# Fitting a minibinder to a STAS/SEC14 domain, one round at a time

A tryptophan sits in one of the helices of our target site, a broad aromatic side chain in a neighborhood of leucines, valines and phenylalanines. It belongs to a STAS/SEC14 domain-containing protein from Hymenobacter, and its prospective partner is a 69-residue minibinder. Every structure and binding outcome here is a computational prediction, and none comes from an assay.

Target sequence: MLFPVIDSLVAQADAELRLLRFQWALLSEDHTRPAFMRGLALLAEHQATRVLVDFTGMPPTSVTEEIWLAQHWVPGILRQACLLQAAMVFDNEYDLHNWAKMKNLLGPSHLRSFQFQFFDDVVAALHWLTDSDAAVQRLQAEWKSGWRTTEAPPG

Starting binder: DESDDDFFDRIRLIFIFFLFFRRFERSGGDPRFLRAPQNRLGDLDLDPELYALFLRFFSFLYRRARRRR

This is the structural model for those sequences.
Amino acid sequence: MLFPVIDSLVAQADAELRLLRFQWALLSEDHTRPAFMRGLALLAEHQATRVLVDFTGMPPTSVTEEIWLAQHWVPGILRQACLLQAAMVFDNEYDLHNWAKMKNLLGPSHLRSFQFQFFDDVVAALHWLTDSDAAVQRLQAEWKSGWRTTEAPPG
Amino acid sequence: DESDDDFFDRIRLIFIFFLFFRRFERSGGDPRFLRAPQNRLGDLDLDPELYALFLRFFSFLYRRARRRR
Repeated sequence: MLFPVIDSLVAQADAELRLLRFQWALLSEDHTRPAFMRGLALLAEHQATRVLVDFTGMPPTSVTEEIWLAQHWVPGILRQACLLQAAMVFDNEYDLHNWAKMKNLLGPSHLRSFQFQFFDDVVAALHWLTDSDAAVQRLQAEWKSGWRTTEAPPG
Repeated sequence: DESDDDFFDRIRLIFIFFLFFRRFERSGGDPRFLRAPQNRLGDLDLDPELYALFLRFFSFLYRRARRRR
């Protein structure tokens, strides 16, 4: 099920997968902090075990906004009671070599139930979260069609 | 929380790095960019060793990106 969060930030919820996906449909400079805080509330409300946040369409951030996200929002994600996997998608021009180096900073001790991963592709992130080609295809088909349908007036 | 501080700090560092480098890439690799972000990153109350690692890693990627030109 797709629904707007604030402005151009859109959420996709899947109850069976206990998955929430957040993505910017259009660029917007307004309500950045309230949008991220609402996302945290939605994770708790849906008892999500899986989250994907796609930063690809996110408006440019100031240094102050980046500090706020790192100091408040990231810990908010990490403290979600039901959350087991978090995927963050960034639009960068790095090859996988840069990602491999960043992943090493997390260390090999993944003895935790919680997993946190960075991706440069939404489809790769969805495969990692669901381990199912069918689930990925379903989520992407819903994303493509459902957002516009939810906002369309009855004809 | 208390037993997870090192893990959380590493995730925060990686997240900061991705956002920081995303802005650097969008600036066209302006050398002046590095001075401002370094001053602001000091406000994050990061472990000094992790902060030094971040600066070293960023400098490596910055030099590599310029050599590809």

A script picks the changes, always in the binder. Each round is built on the running best and compared with it.

## Round 1: Phe17→Leu + Phe18→Tyr + Leu44→His + Arg68→Leu

What do four changes spread over all three binder helices do? The starting design has no reliable docked position, so the old residues have no contacts to describe.

Result: The set is predicted to impair binding. The variant also lacks a dependable pose, leaving the cause unclear, and the start remains the running best.

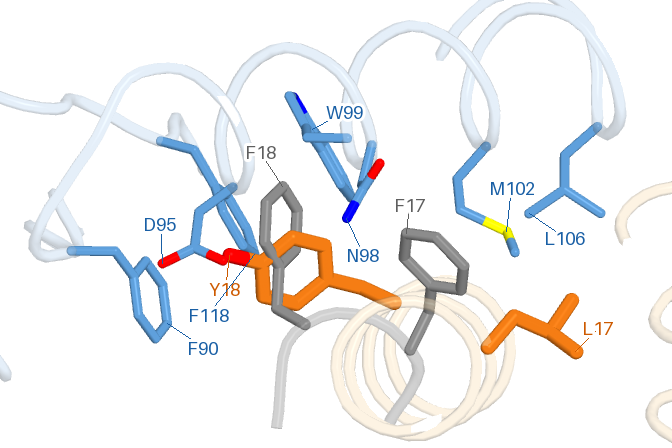
Phe18→Tyr and Phe17→Leu near target Phe90, Trp99 and Met102, with old side chains in gray, new ones in orange and target residues in blue. These views use one predicted model apiece and draw its polar contacts as dashes; a bond that most other predictions lack is treated as absent in the text.

## Round 2: Phe7→Tyr

Does one added hydroxyl matter in the first helix? Phe7 has no trustworthy contacts to compare against.

Result: Binding is predicted to improve, and this becomes the running best. The binder now docks, with Tyr7 lying against target Ser109 and Arg112 and hydrogen bonding to the backbone of Phe116. The hydroxyl probably supplies that bond, fixing the helix in a way phenylalanine cannot.

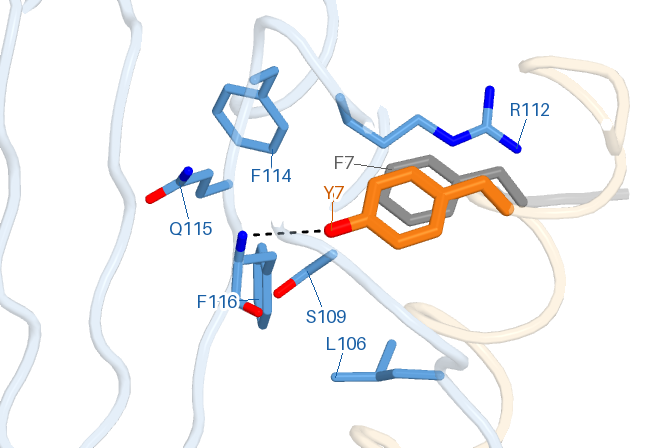
Phe7→Tyr with target Ser109, Arg112 and Phe116.

## Round 3: Ile11→Tyr + Phe21→Val + Arg26→Leu + Arg68→His

What happens when four contacting residues change together? Ile11 rests on target Phe116 and Phe21 on target Tyr94. Arg26 forms a salt bridge with target Asp91, while Arg68 grazes target Asp95.

Result: These changes are predicted to impair binding and are dropped. The pose becomes uncertain. Crowding at position 11 or the missing salt bridge could contribute, but neither is tested alone.

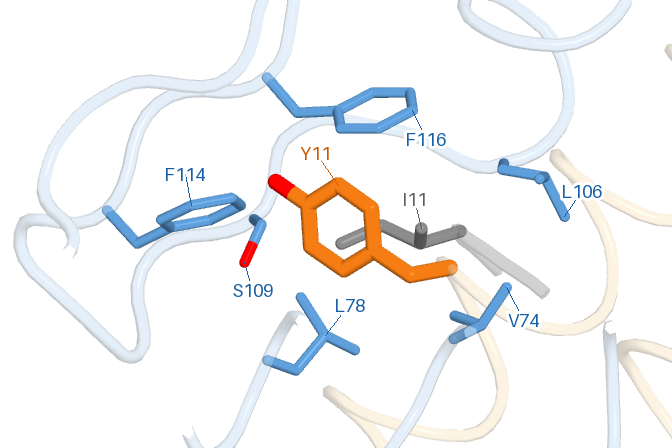
Ile11→Tyr with target Val74, Leu78 and Phe116.

## Round 4: Asp4→Glu + Arg12→Ala + Phe21→Tyr + Asp43→Ala

How do two alanines and two conservative swaps fare? Asp4 pairs with target Arg112, and Phe21 touches target Tyr94. Arg12 lies on target Val74 and hydrogen bonds to the Ala70 backbone, while Asp43's backbone bonds to target Gln71.

Result: The combination is predicted to impair binding severely, so it is discarded. No clear docking remains. Alanine cannot match the reach of Arg12, which may be part of the cause.

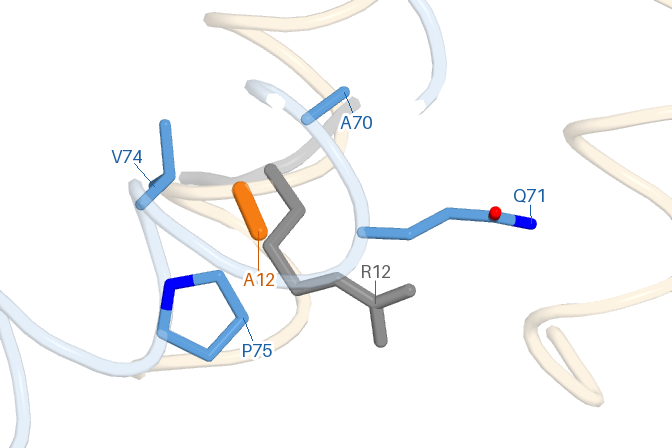
Arg12→Ala with target Ala70, Val74 and Pro75.

## Round 5: Phe18→Lys

Can a charged side chain take over in the middle of the first helix? Phe18 sits among target Phe90, Trp99, Met102 and Phe118.

Result: Lysine is predicted to impair binding greatly and is not kept. The binder loses its defined position, probably because burying a charge in this oily pocket is costly.

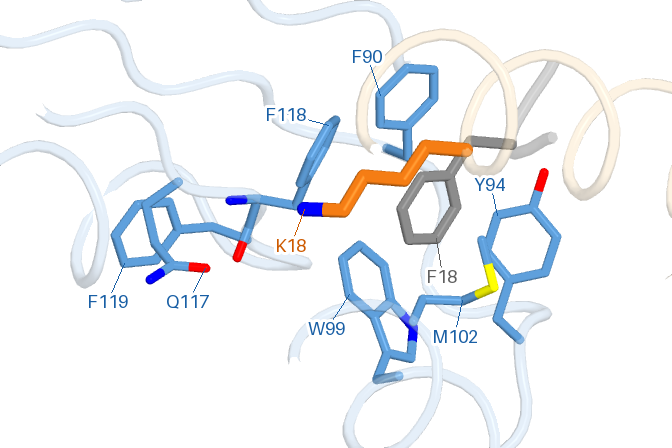
Phe18→Lys, overlaid on the earlier pose, with target Phe90, Trp99 and Phe118.

## Round 6: Phe18→Leu

What about a smaller, nonpolar residue in place of Phe18, facing the same four target side chains?

Result: Predicted binding is essentially unchanged, and Phe18 stays. Leu18 keeps target Phe90 and Phe118 and adds Tyr94, but loses Trp99 and Met102. The pocket appears to accept a hydrophobic group without a ring.

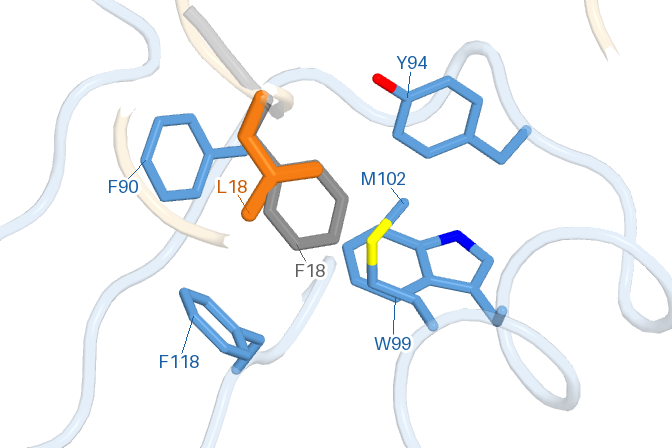
Phe18→Leu with target Phe90, Tyr94 and Phe118.

## Round 7: Tyr7→Asn + Ile14→Thr + Arg23→Met + Arg40→Asn

How does the interface respond to four smaller side chains? Tyr7 bonds to the target's Phe116 backbone, and Ile14 nestles against target Met102, Leu105, Leu106 and Phe118. Arg23 engages target Thr61, Val63 and Glu66, while Arg40, in the second helix, lies along target Val63 and Ile67.

Result: Together they are predicted to impair binding sharply, and none is retained. The pose is no longer reliable. Hydrogen bonds, nonpolar packing and a salt bridge are all disturbed, so no single change can be blamed.

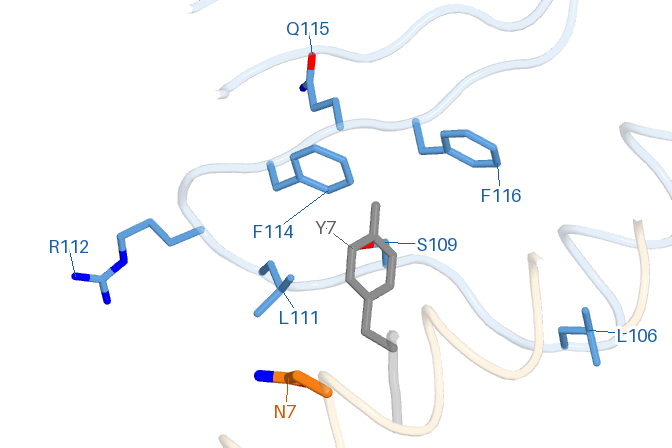
Tyr7→Asn with target Ser109, Arg112 and Phe116.

## Round 8: Arg69→Lys

Does the kind of positive charge matter at the binder's tail? Arg69 makes no lasting contact with the target.

Result: The swap is predicted to leave binding about the same, and the running best stands. Lys69 finds no steady partner either, which likely explains the indifference.

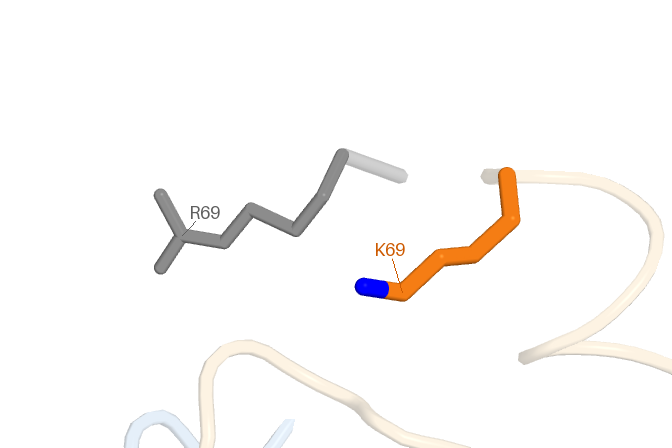
Arg69→Lys, with the old binder overlaid on the new pose and no target residue near enough to draw.

## Round 9: Arg23→Leu

Can leucine stand in for arginine late in the first helix? Arg23 touches target Val63, hydrogen bonds to the Thr61 backbone and forms a salt bridge with Glu66.

Result: This change is predicted to impair binding, so Arg23 stays. Docking becomes uncertain. Leucine might still cover a valine, but its side chain can make neither polar interaction, and that is the likely cost.

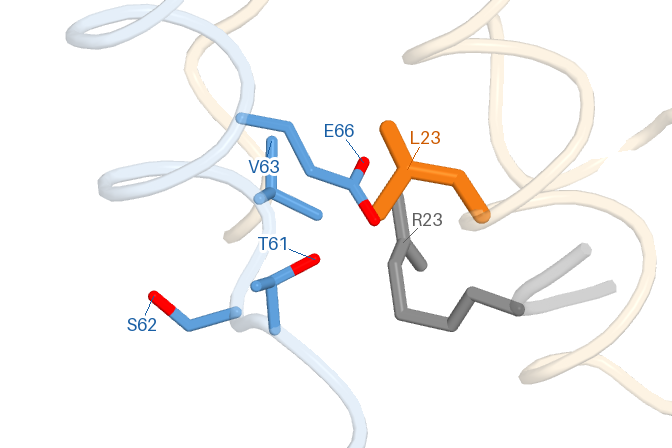
Arg23→Leu, overlaid on the earlier pose, with target Thr61, Val63 and Glu66.

## Round 10: Leu19→Pro

What does proline do at position 19? Leu19, within the first helix, contacts target Glu66, Leu69 and Phe90.

Result: Proline is predicted to impair binding heavily and is set aside. No convincing pose emerges. Lacking a backbone NH, proline probably distorts the helix that carries most of the interface, besides giving up leucine's packing.

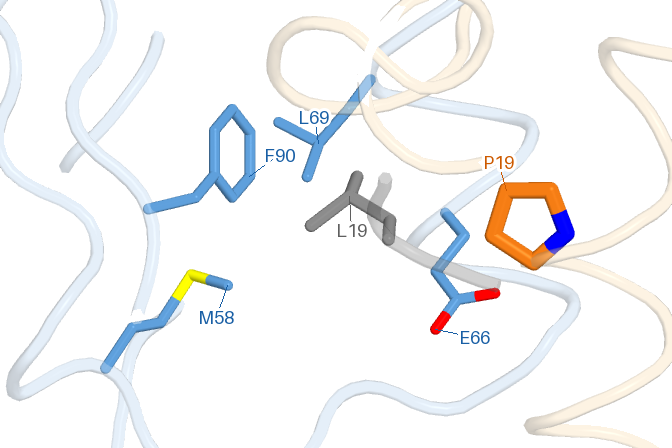
Leu19→Pro, overlaid on the earlier pose, with target Glu66, Leu69 and Phe90.

## Round 11: Ile14→Tyr

How does an aromatic ring suit position 14? Ile14 is surrounded by target Met102, Leu105, Leu106 and Phe118.

Result: The ring is predicted to impair binding greatly, and isoleucine remains. The binder no longer settles into place. This nonpolar recess may be too tight for tyrosine and a poor home for its hydroxyl.

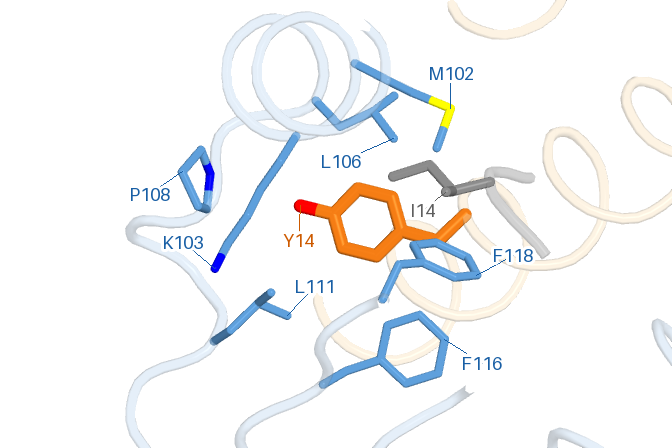
Ile14→Tyr with target Met102, Leu106 and Phe118.

## Round 12: Phe17→Leu + Phe18→Trp + Phe21→Gln + Arg64→Ser

What follows from replacing three phenylalanines and an arginine? Phe17 touches target Met102, Phe18 occupies the pocket by target Phe90 and Trp99, and Phe21 leans on target Tyr94. In the third helix, Arg64 pairs with target Asp95.

Result: The group is predicted to improve binding, and all four changes enter the running best. Leu17 keeps Met102, Trp18 packs against Phe90 and Trp99, Gln21 only brushes the target, and Ser64 has no steady partner.

Binder Phe57 and Phe60 now reach target Asn98, while Arg12 and Arg22 lose hydrogen bonds to the target backbone. The third helix may be seating differently, but this round cannot divide the credit.

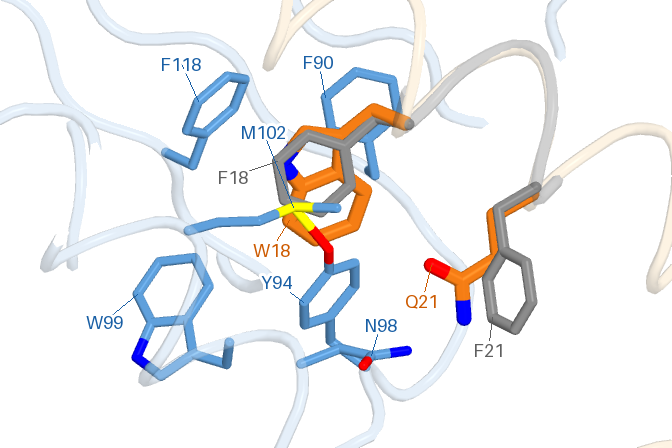
Phe18→Trp and Phe21→Gln with target Phe90, Tyr94 and Trp99.

## Round 13: Leu61→Val

Does a shorter side chain matter in the third helix? Leu61 just skims target Asn98.

Result: Binding is predicted to hold level, so Leu61 stays. Valine skims the same residue, suggesting this position contributes little. A few contacts appear elsewhere, including binder Phe8 against target Phe114, without a net benefit.

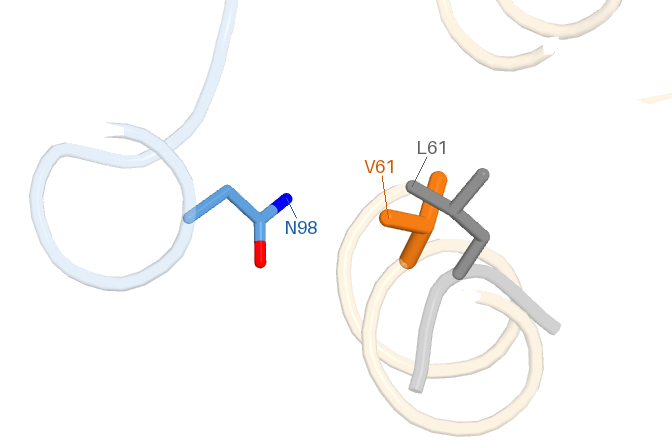
Leu61→Val with target Asn98.

## Round 14: Arg12→Tyr

How does a ring compare with a long, flexible chain? In the running best, Arg12 stretches over target Val74 and Pro75.

Result: Tyrosine is predicted to impair binding and is not adopted. It contacts target Ala70 instead. Despite some gains elsewhere, binder Ile16 loses target Glu66 and Ala70, and Phe20 loses Glu66. The stiff ring may nudge the first helix off this surface.

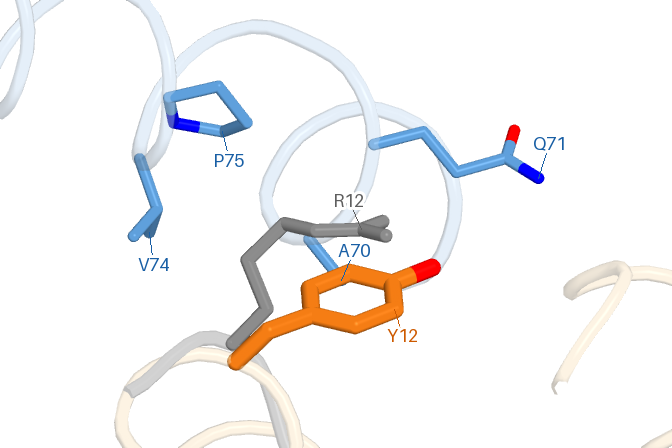
Arg12→Tyr with target Ala70, Val74 and Pro75.

## Round 15: Trp18→Phe

What if position 18 alone returns to phenylalanine? Trp18 currently presses against target Phe90 and Trp99.

Result: The reversal is predicted to impair binding, so Trp18 stays and earns some of the credit for round 12. Phe18 actually touches more of the target, adding Met102 and Phe118, though binder Phe15 loses target Met88 and Ile16 loses Glu66. The contacts do not fully explain this, but the larger ring may position the helix better.

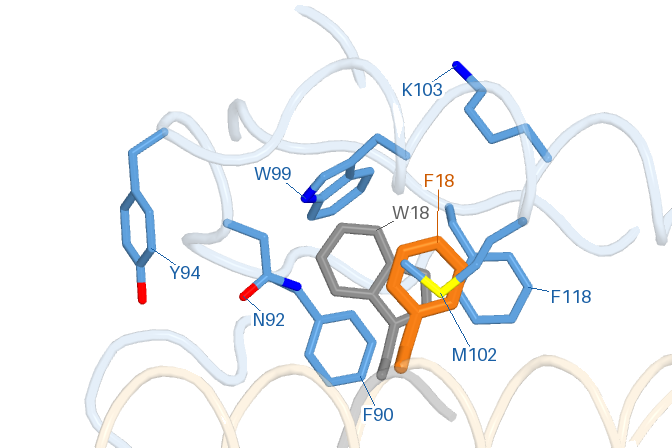
Trp18→Phe with target Phe90, Trp99, Met102 and Phe118.

## Round 16: Phe15→Gly

What happens with no side chain at position 15? Phe15 sits against target Trp73, the tryptophan we began with, along with Phe55, Leu69, Ala70, Val74 and Met88.

Result: Glycine is predicted to impair binding drastically and is dropped. The docked arrangement becomes unreliable, probably because a hydrophobic pocket is left empty. Glycine also tends to loosen helices.

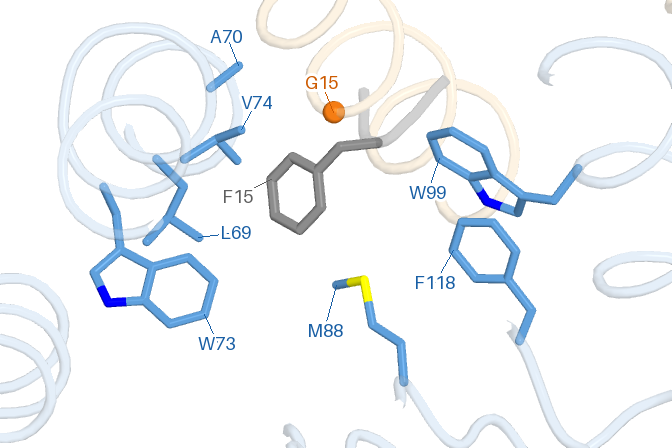
Phe15→Gly with target Leu69, Trp73, Val74 and Met88.

## Round 17: Phe15→Lys

Can a long, helix-friendly side chain replace Phe15 in the pocket around target Trp73?

Result: Lysine too is predicted to impair binding severely, and Phe15 remains. Again there is no dependable pose. Taken with glycine, this suggests the pocket needs nonpolar bulk, which a slender, charged chain cannot supply.

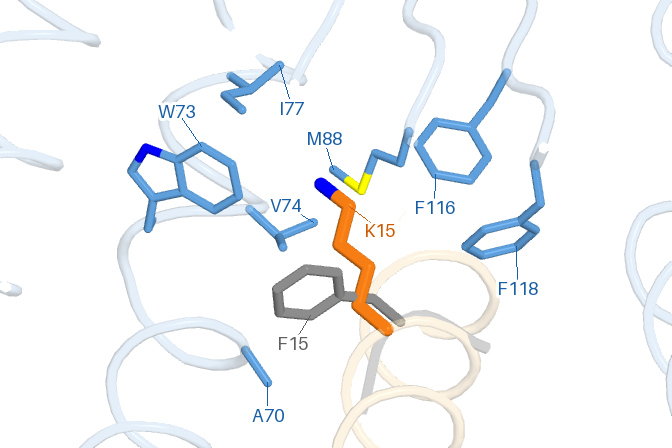
Phe15→Lys, overlaid on the earlier pose, with target Trp73, Val74 and Met88.

## Round 18: Leu44→Tyr

What does an aromatic residue do in the second helix? Leu44 rests on target Ile67 and Ala70.

Result: This change is predicted to improve binding greatly and joins the running best. Tyr44 touches the same two residues, perhaps covering them more fully.

Binder Arg22 and Arg23 gain hydrogen bonds to the target backbone at Pro59 and Thr61, respectively, and Phe8 meets target Phe114. Ile16 and Phe20 let go of target Glu66. Some of the benefit may therefore come from reseating the first helix.

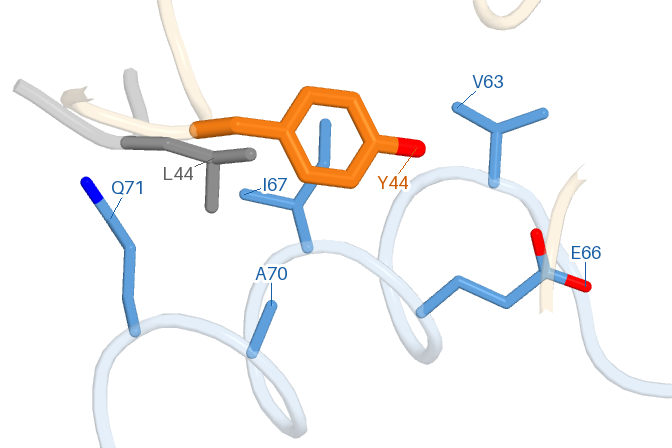
Leu44→Tyr with target Ile67, Ala70 and Gln71.

## The overall best

The round 18 design is the best of the run, carrying Phe7→Tyr + Phe17→Leu + Phe18→Trp + Phe21→Gln + Leu44→Tyr + Arg64→Ser. It is predicted to bind far better than the start, with a confidently modelled interface.

Final binder: DESDDDYFDRIRLIFILWLFQRRFERSGGDPRFLRAPQNRLGDYDLDPELYALFLRFFSFLYRSARRRR

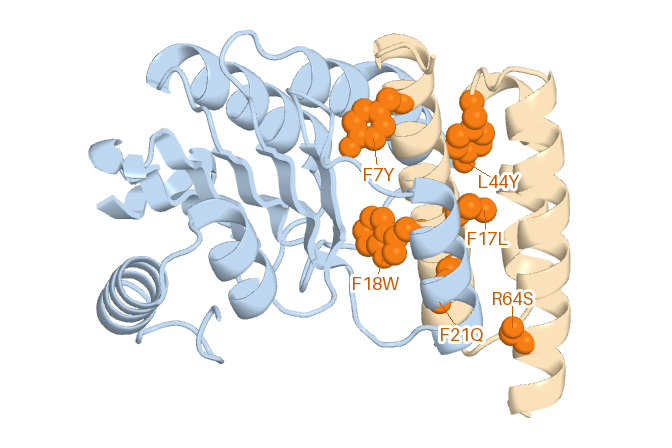
The whole final complex, with the target in pale blue, the binder in pale orange and side chains that differ from the start as orange spheres.

## What this target wants from a binder

The predictions favor a helix with a hydrophobic center. Binder Phe15 fills the pocket by target Trp73, and compact Ile14 fits against target Met102, Leu105 and Leu106. Beside target Phe90, position 18 does best with tryptophan, although phenylalanine and leucine also support docking.

Around that center, they favor side chains that combine reach with polar groups. Tyr7 bonds to the target's Phe116 backbone, Arg12 spans target Val74 and Pro75, and Arg23 pairs with target Glu66. On the second helix, tyrosine at 44 is preferred to leucine over target Ile67 and Ala70. Positions 61 and 69 tolerate the conservative swaps tried.

The predictions argue against lysine at 15 or 18, glycine at 15, proline at 19, tyrosine at 12 or 14, and trading the charge at 23 for leucine.